# A nanobody against the helix-turn-helix domain of BphR

Let's begin with an arginine. It sat on a helix of our target, and the starting nanobody both packed against it and hydrogen-bonded to it through the backbone of its CDR3 loop. The target was the GntR-type helix-turn-helix domain of BphR, an uncharacterized transcriptional regulator from Paraburkholderia xenovorans.

Here is the target: RSLIEATFQRLRADIVEGRLAAGSRLAIEDLKSRYEVSGGTVREALSLLVANNLVQTQAQRGFHVTPM

And here is the starting nanobody: QVQLVESGGGVVQPGRSLRLSCAASGSSYKFFLMGWYRQAPGKQRELVASILSVGGYTNYADSVKGRFTISRDNSKNTMYLQMNSLKPEDTAVYYCYALAFGESDEDSDDIAQYWGQGTQVTVSS

Numbering runs sequentially along each chain, not by an antibody scheme, which makes that arginine Arg43. Every structure and binding effect you'll meet was computed rather than measured, and may be mistaken. We'll compare each mutant with the parent sequence, meaning the best design up to that point.

## Proline in place of Phe101

The nanobody's Phe101, in CDR3, lay against the target's Arg43 and Phe63. With proline there, the mutant underperformed in silico and was set aside. It could not be placed reliably on the target. Proline restricts the backbone, so it may have disturbed the shape of the loop.

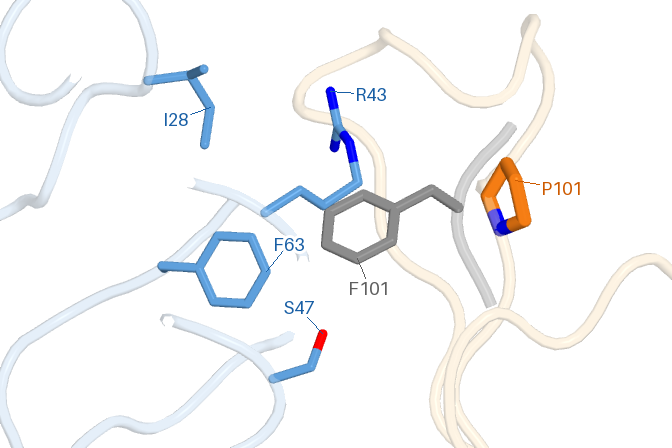
Proline in place of Phe101 near Arg43 and Phe63, with the old side chain gray, the new one orange and target residues blue. These views use one predicted model apiece and draw its polar contacts as dashes; the description keeps to bonds found in a majority of the models.

## Tyrosine in place of Phe101

Tyrosine added just a hydroxyl to that ring beside the target's Arg43 and Phe63. Predicted binding was weaker, and phenylalanine stayed. Again the model offered no trustworthy arrangement, so we can only guess that the polar tip lacked room or a partner.

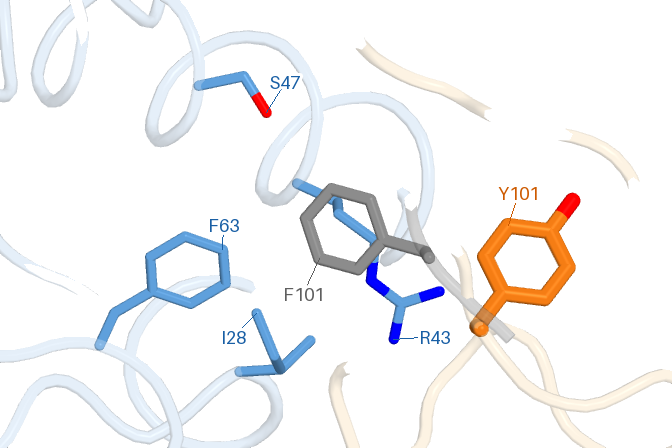
Tyrosine in place of Phe101, with the target's Ile28, Arg43, Ser47 and Phe63.

## Glycine in place of Ser50

In CDR2, Ser50 only grazed the target's Ala51. Putting glycine there left the prediction about level, and the parent sequence stood. Glycine made no lasting contact, and the nanobody's Asp109 slipped off the target's Phe63. The serine apparently contributed little.

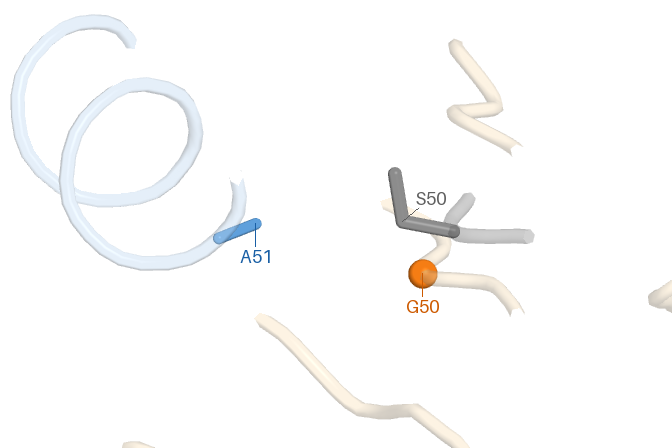
Glycine in place of Ser50, beside the target's Ala51.

## Valine in place of Leu52, leucine in place of Val54

Two CDR2 replacements came together here. Leu52 had rested on the target's Leu48, while Val54 brushed its Glu44. The mutant came out even in the prediction and was not kept.

Val52 touched the target's Leu48 and Ala51, and Leu54 reached Ile4 and Glu44. Meanwhile, the nanobody's Phe32 traded the target's Arg43 for Ser47, which its Leu33 and Leu99 let go. Gains and losses may have cancelled.

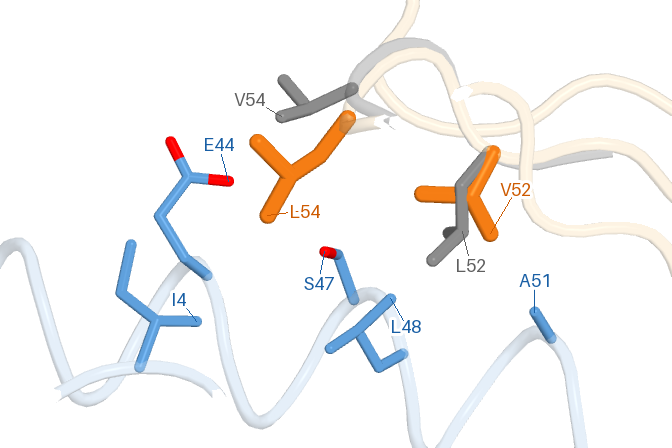
Valine in place of Leu52 and leucine in place of Val54 near the target's Ile4, Glu44, Leu48 and Ala51, with the old binder laid onto the new pose.

## Tyrosine in place of Glu106

Glu106, in CDR3, hydrogen-bonded to the target's Arg43 through its backbone. The tyrosine mutant was neither a better nor a poorer predicted binder, so glutamate remained. Tyrosine found no stable partner, and the bonds to Arg43 from both this position and neighboring Asp105 disappeared. Those particular bonds were perhaps dispensable.

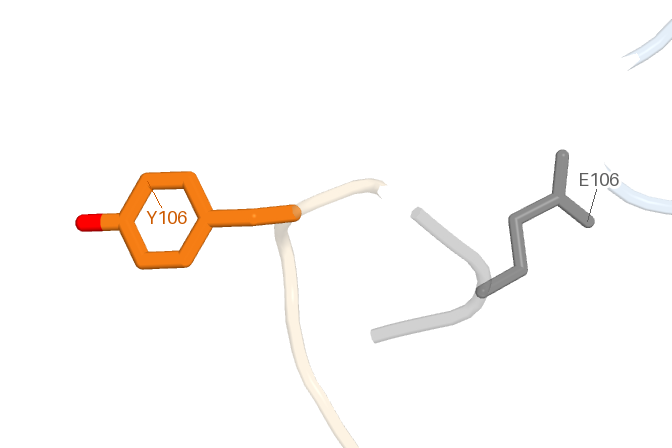
Tyrosine in place of Glu106, with the old binder laid onto the new pose and no target residue near enough to draw.

## Proline in place of Glu106, valine in place of Ile111

This pair involved the same backbone link to Arg43, along with CDR3's Ile111, which sat on the target's Thr57 and Phe63. Predicted binding was essentially unchanged, and neither replacement was adopted.

Proline kept the hydrogen bond, as it can, since its carbonyl remains an acceptor. Valine lay against the target's Gly62 and Phe63. The glutamate side chain seemed to matter little.

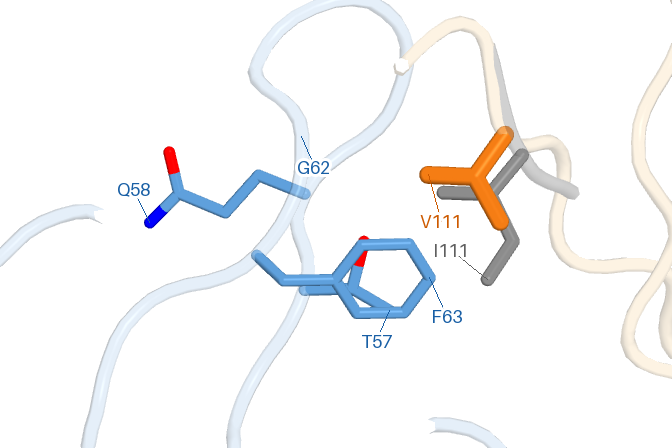
Valine in place of Ile111, with the target's Thr57, Gln58, Gly62 and Phe63.

## Threonine in place of Gly55

Gly55, in CDR2, had no consistent contact with the target. With threonine there, the mutant outperformed in silico and became the parent sequence.

Threonine lightly touched the target's Ile4 and Glu44, and the nanobody's Leu52 now packed against Glu44 too, although its Asp109 left Phe63. A methyl and a hydroxyl plausibly suit a spot with one greasy neighbor and one acidic one. Threonine may also have steadied the loop.

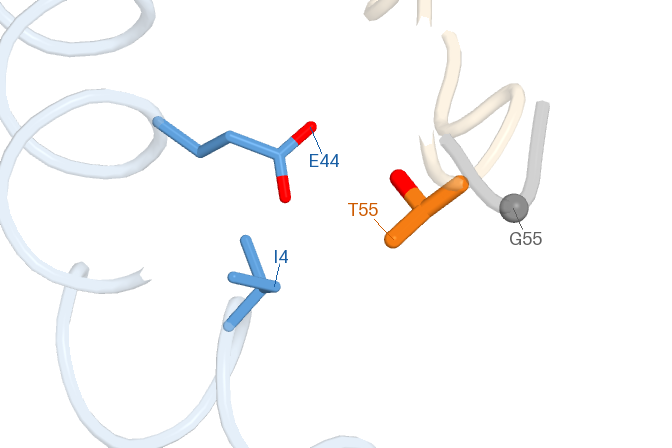
Threonine in place of Gly55, beside the target's Ile4 and Glu44.

## Glycine in place of Phe101

Now glycine removed the ring that lay against the target's Arg43 and Phe63. The mutant held level in the prediction, and the parent sequence was retained.

Position 101 stopped touching the target and other CDR3 contacts fell away, while the nanobody's Thr55 gained a hydrogen bond to the target's Glu44. So the ring was not essential, at least with Thr55 present. Proline and tyrosine may have suffered more from what they introduced than from what they removed.

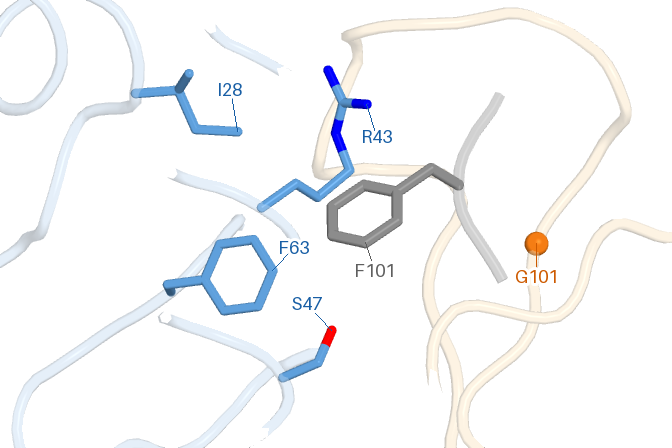
Glycine in place of Phe101, with the target's Ile28, Arg43, Ser47 and Phe63.

## Phenylalanine in place of Ser50, glycine in place of Val54

In this parent sequence, the nanobody's Ser50 had no regular partner, and its Val54 leaned on the target's Glu44. The double mutant was a poorer predicted binder and was dropped.

Yet Phe50 packed against the target's Leu48, and the backbone of Gly54 hydrogen-bonded to Glu44. These contacts don't explain the loss. Crowding by the ring or a looser loop could be responsible, but we can't separate the two.

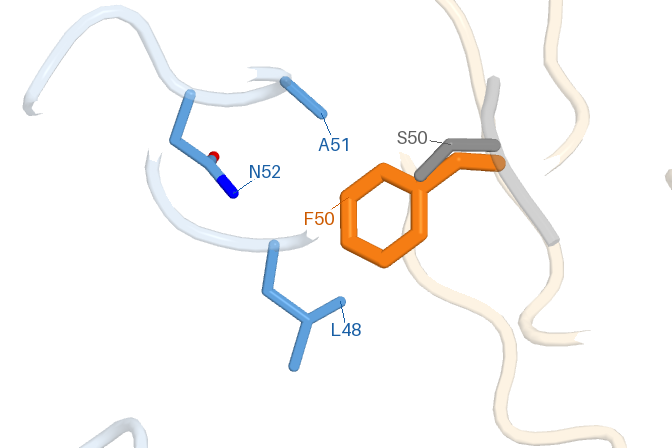
Phenylalanine in place of Ser50, near the target's Leu48, Ala51 and Asn52.

## Glycine in place of Thr55, glutamate in place of Phe101

The nanobody's Thr55 had been skimming the target's Ile4 and Glu44, and its Phe101 still met Arg43 and Phe63. Replacing both put the mutant far behind in the prediction, and it went no further.

No dependable complex emerged. Returning to glycine presumably gave up the earlier gain, and a carboxylate may have been unwelcome beside the target's Phe63, even with an arginine nearby. Their shares of the loss are unknown.

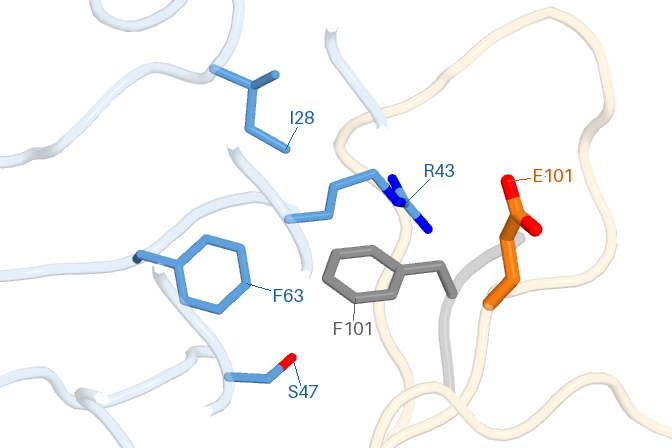
Glutamate in place of Phe101, with the target's Ile28, Arg43, Ser47 and Phe63.

## Glutamate in place of Asn59

CDR2's Asn59 had begun hydrogen-bonded to the target's Asn52, but by now hardly touched it. Glutamate gave stronger predicted binding, and this mutant took over as the parent sequence.

Glu59 packed against the target's Phe8, and the framework's Leu47 settled onto Asn52. The nanobody's Asp109 also regained the target's Phe63. The longer reach probably helped. The target's Arg12 was nearby and might have favored an acid, though this model showed no salt bridge to it.

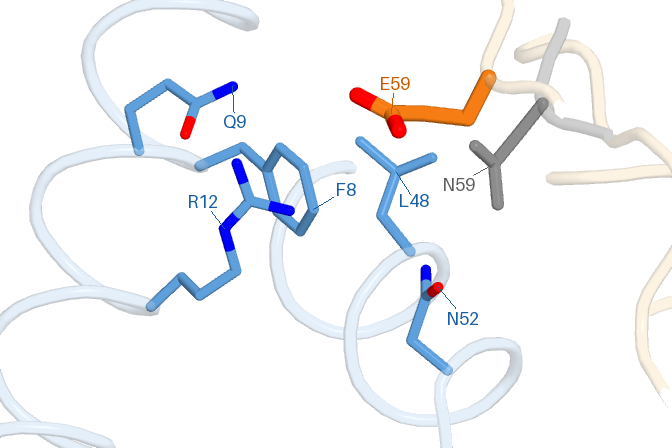
Glutamate in place of Asn59, with the target's Phe8, Arg12, Leu48 and Asn52.

## Glycine in place of Lys30, methionine in place of Phe32

Over in CDR1, Lys30 had no persistent contact, and Phe32 lay against the target's Arg43. This mutant came out far ahead in the prediction, and both replacements were carried forward.

Gly30 stayed clear of the target, while Met32 packed against both Arg43 and Glu44. Flexible methionine may fit along those long side chains better than a rigid ring, and glycine may have eased the loop's shape. Neither was tested alone, so the credit belongs to the pair.

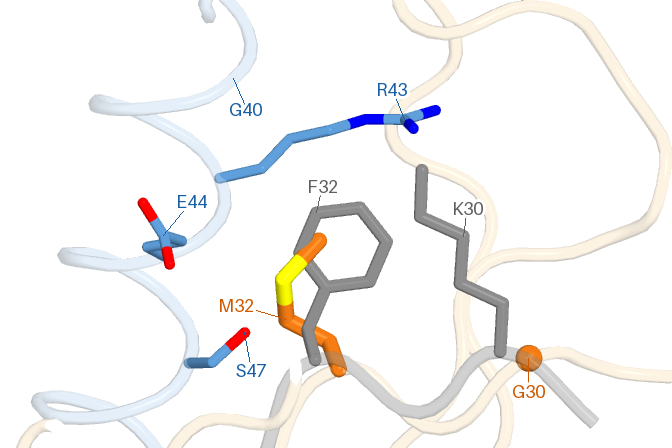
Methionine in place of Phe32 and glycine in place of Lys30, with the target's Gly40, Arg43, Glu44 and Ser47.

## Phenylalanine in place of Asp109

Asp109, in CDR3, formed a salt bridge with the target's Arg25 and rested on its Gly62 and Phe63. With phenylalanine, predicted binding was weaker, so aspartate stayed.

The ring touched the target's Ile28 and Gly62, but the salt bridge was gone. The nanobody's Ser108 also lost its backbone bond to Arg43, and its Glu106 drew close to the target's like-charged Glu29. The aspartate probably helped anchor the loop.

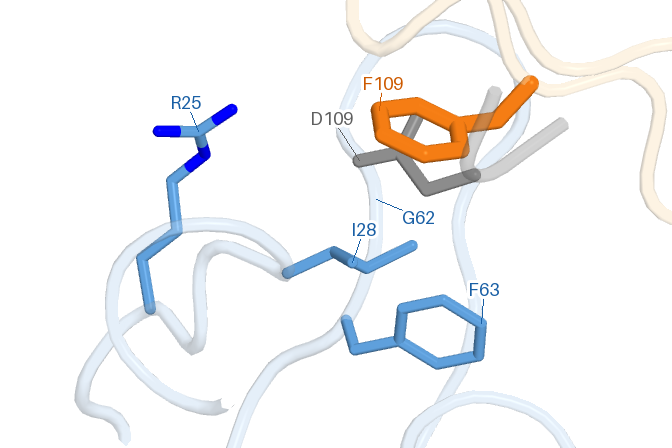
Phenylalanine in place of Asp109, with the target's Arg25, Ile28, Gly62 and Phe63.

## Phenylalanine in place of Tyr57, lysine in place of Gln113

CDR2's Tyr57 covered the target's Ile4, Glu5 and Leu48, while CDR3's Gln113 just reached its Val50 and Thr57. The mutant underperformed in silico, leaving the parent sequence in place.

Phe57 kept those partners and added Phe8, and Lys113 packed on Thr57. The nanobody's Glu59 even gained a salt bridge to the target's Arg12. A richer set of contacts therefore offered no explanation, and either replacement could have been the cause.

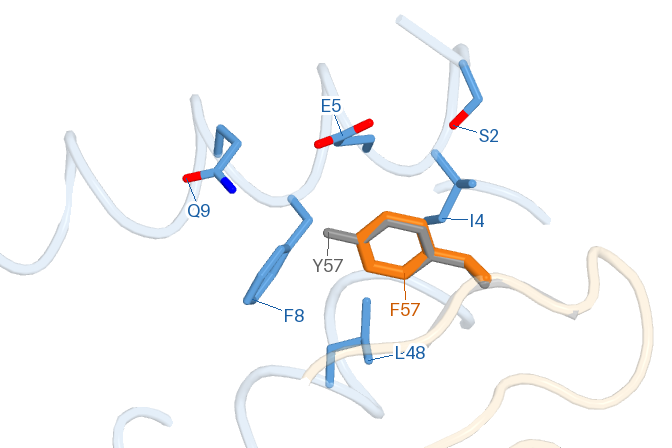
Phenylalanine in place of Tyr57, with the target's Ile4, Glu5, Phe8 and Leu48.

## Valine in place of Ile111

This time valine came alone, shortening the CDR3 side chain that sat on the target's Thr57 and Phe63. The prediction hardly moved, and isoleucine was kept. Valine held both partners, suggesting that either branched hydrophobic residue could serve.

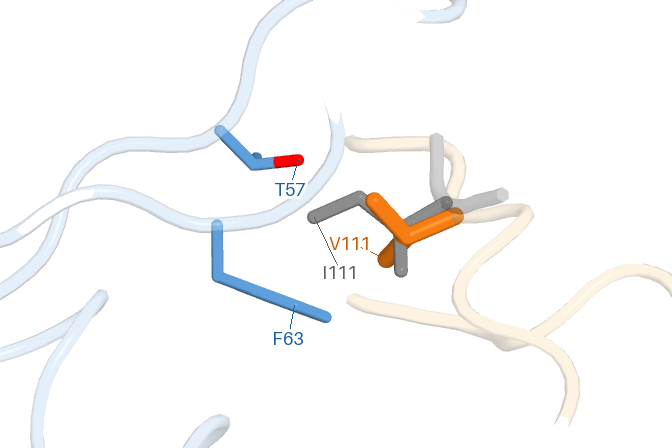
Valine in place of Ile111, beside the target's Thr57 and Phe63.

## Asparagine in place of Leu52

By now, the nanobody's Leu52 nestled against the target's Ile4, Glu44 and Leu48. The asparagine mutant was a far poorer predicted binder and was rejected. The model could no longer settle on a convincing complex. Asparagine is near leucine in size but polar, and valine had been tolerated in an earlier pair, so this patch likely needs a nonpolar side chain.

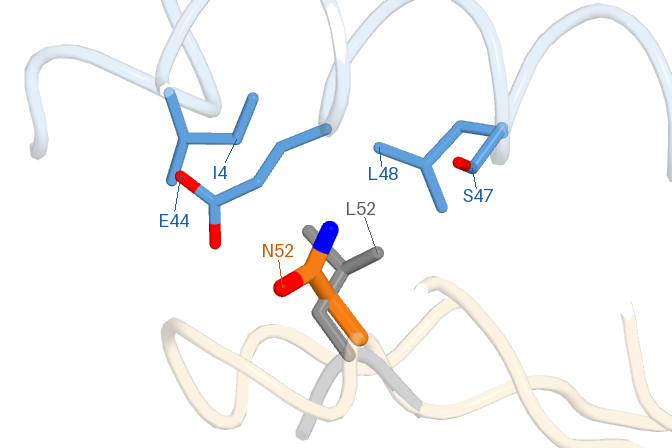
Asparagine in place of Leu52 near the target's Ile4, Glu44, Ser47 and Leu48, with the mutant laid onto the earlier design's pose.

## What this target wants

The best design overall carried Gly30, Met32, Thr55 and Glu59. It came out far ahead of the start in the prediction, with a confidently modelled interface.

Here is its sequence: QVQLVESGGGVVQPGRSLRLSCAASGSSYGFMLMGWYRQAPGKQRELVASILSVTGYTEYADSVKGRFTISRDNSKNTMYLQMNSLKPEDTAVYYCYALAFGESDEDSDDIAQYWGQGTQVTVSS

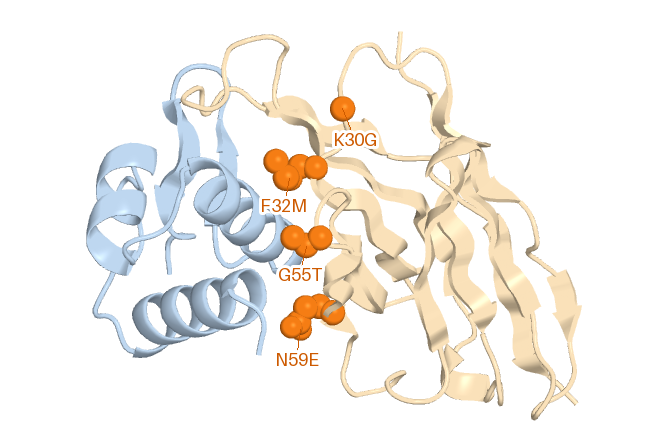
The final complex, with the target pale blue, the binder pale orange and side chains that differ from the start as orange spheres.

So what did the predictions favor? Along the target's helix from Arg43 to Asn52, they favored largely nonpolar cover. Above all, that meant a hydrophobic residue at the nanobody's position 52, facing Ile4 and Leu48, and Met32, introduced with Gly30, lying against Arg43 and Glu44. The nanobody's Leu33, Tyr37, Leu47 and Leu99 completed that face, though they were never varied.

Toward the target's first helix, they favored Thr55, which finally packed on Ile4 and hydrogen-bonded to Glu44, along with Tyr57 and a Glu59 long enough to reach Phe8. In CDR3, they favored Asp109 opposite the target's Arg25, a branched hydrophobic residue at 111 over Phe63, and a backbone able to bond to Arg43. Position 106 was forgiving.

They argued against a polar amide at the nanobody's position 52, a ring in place of its Asp109, and proline, tyrosine or possibly glutamate at 101, where glycine was tolerated. Extra contacts alone were no guarantee of stronger predicted binding.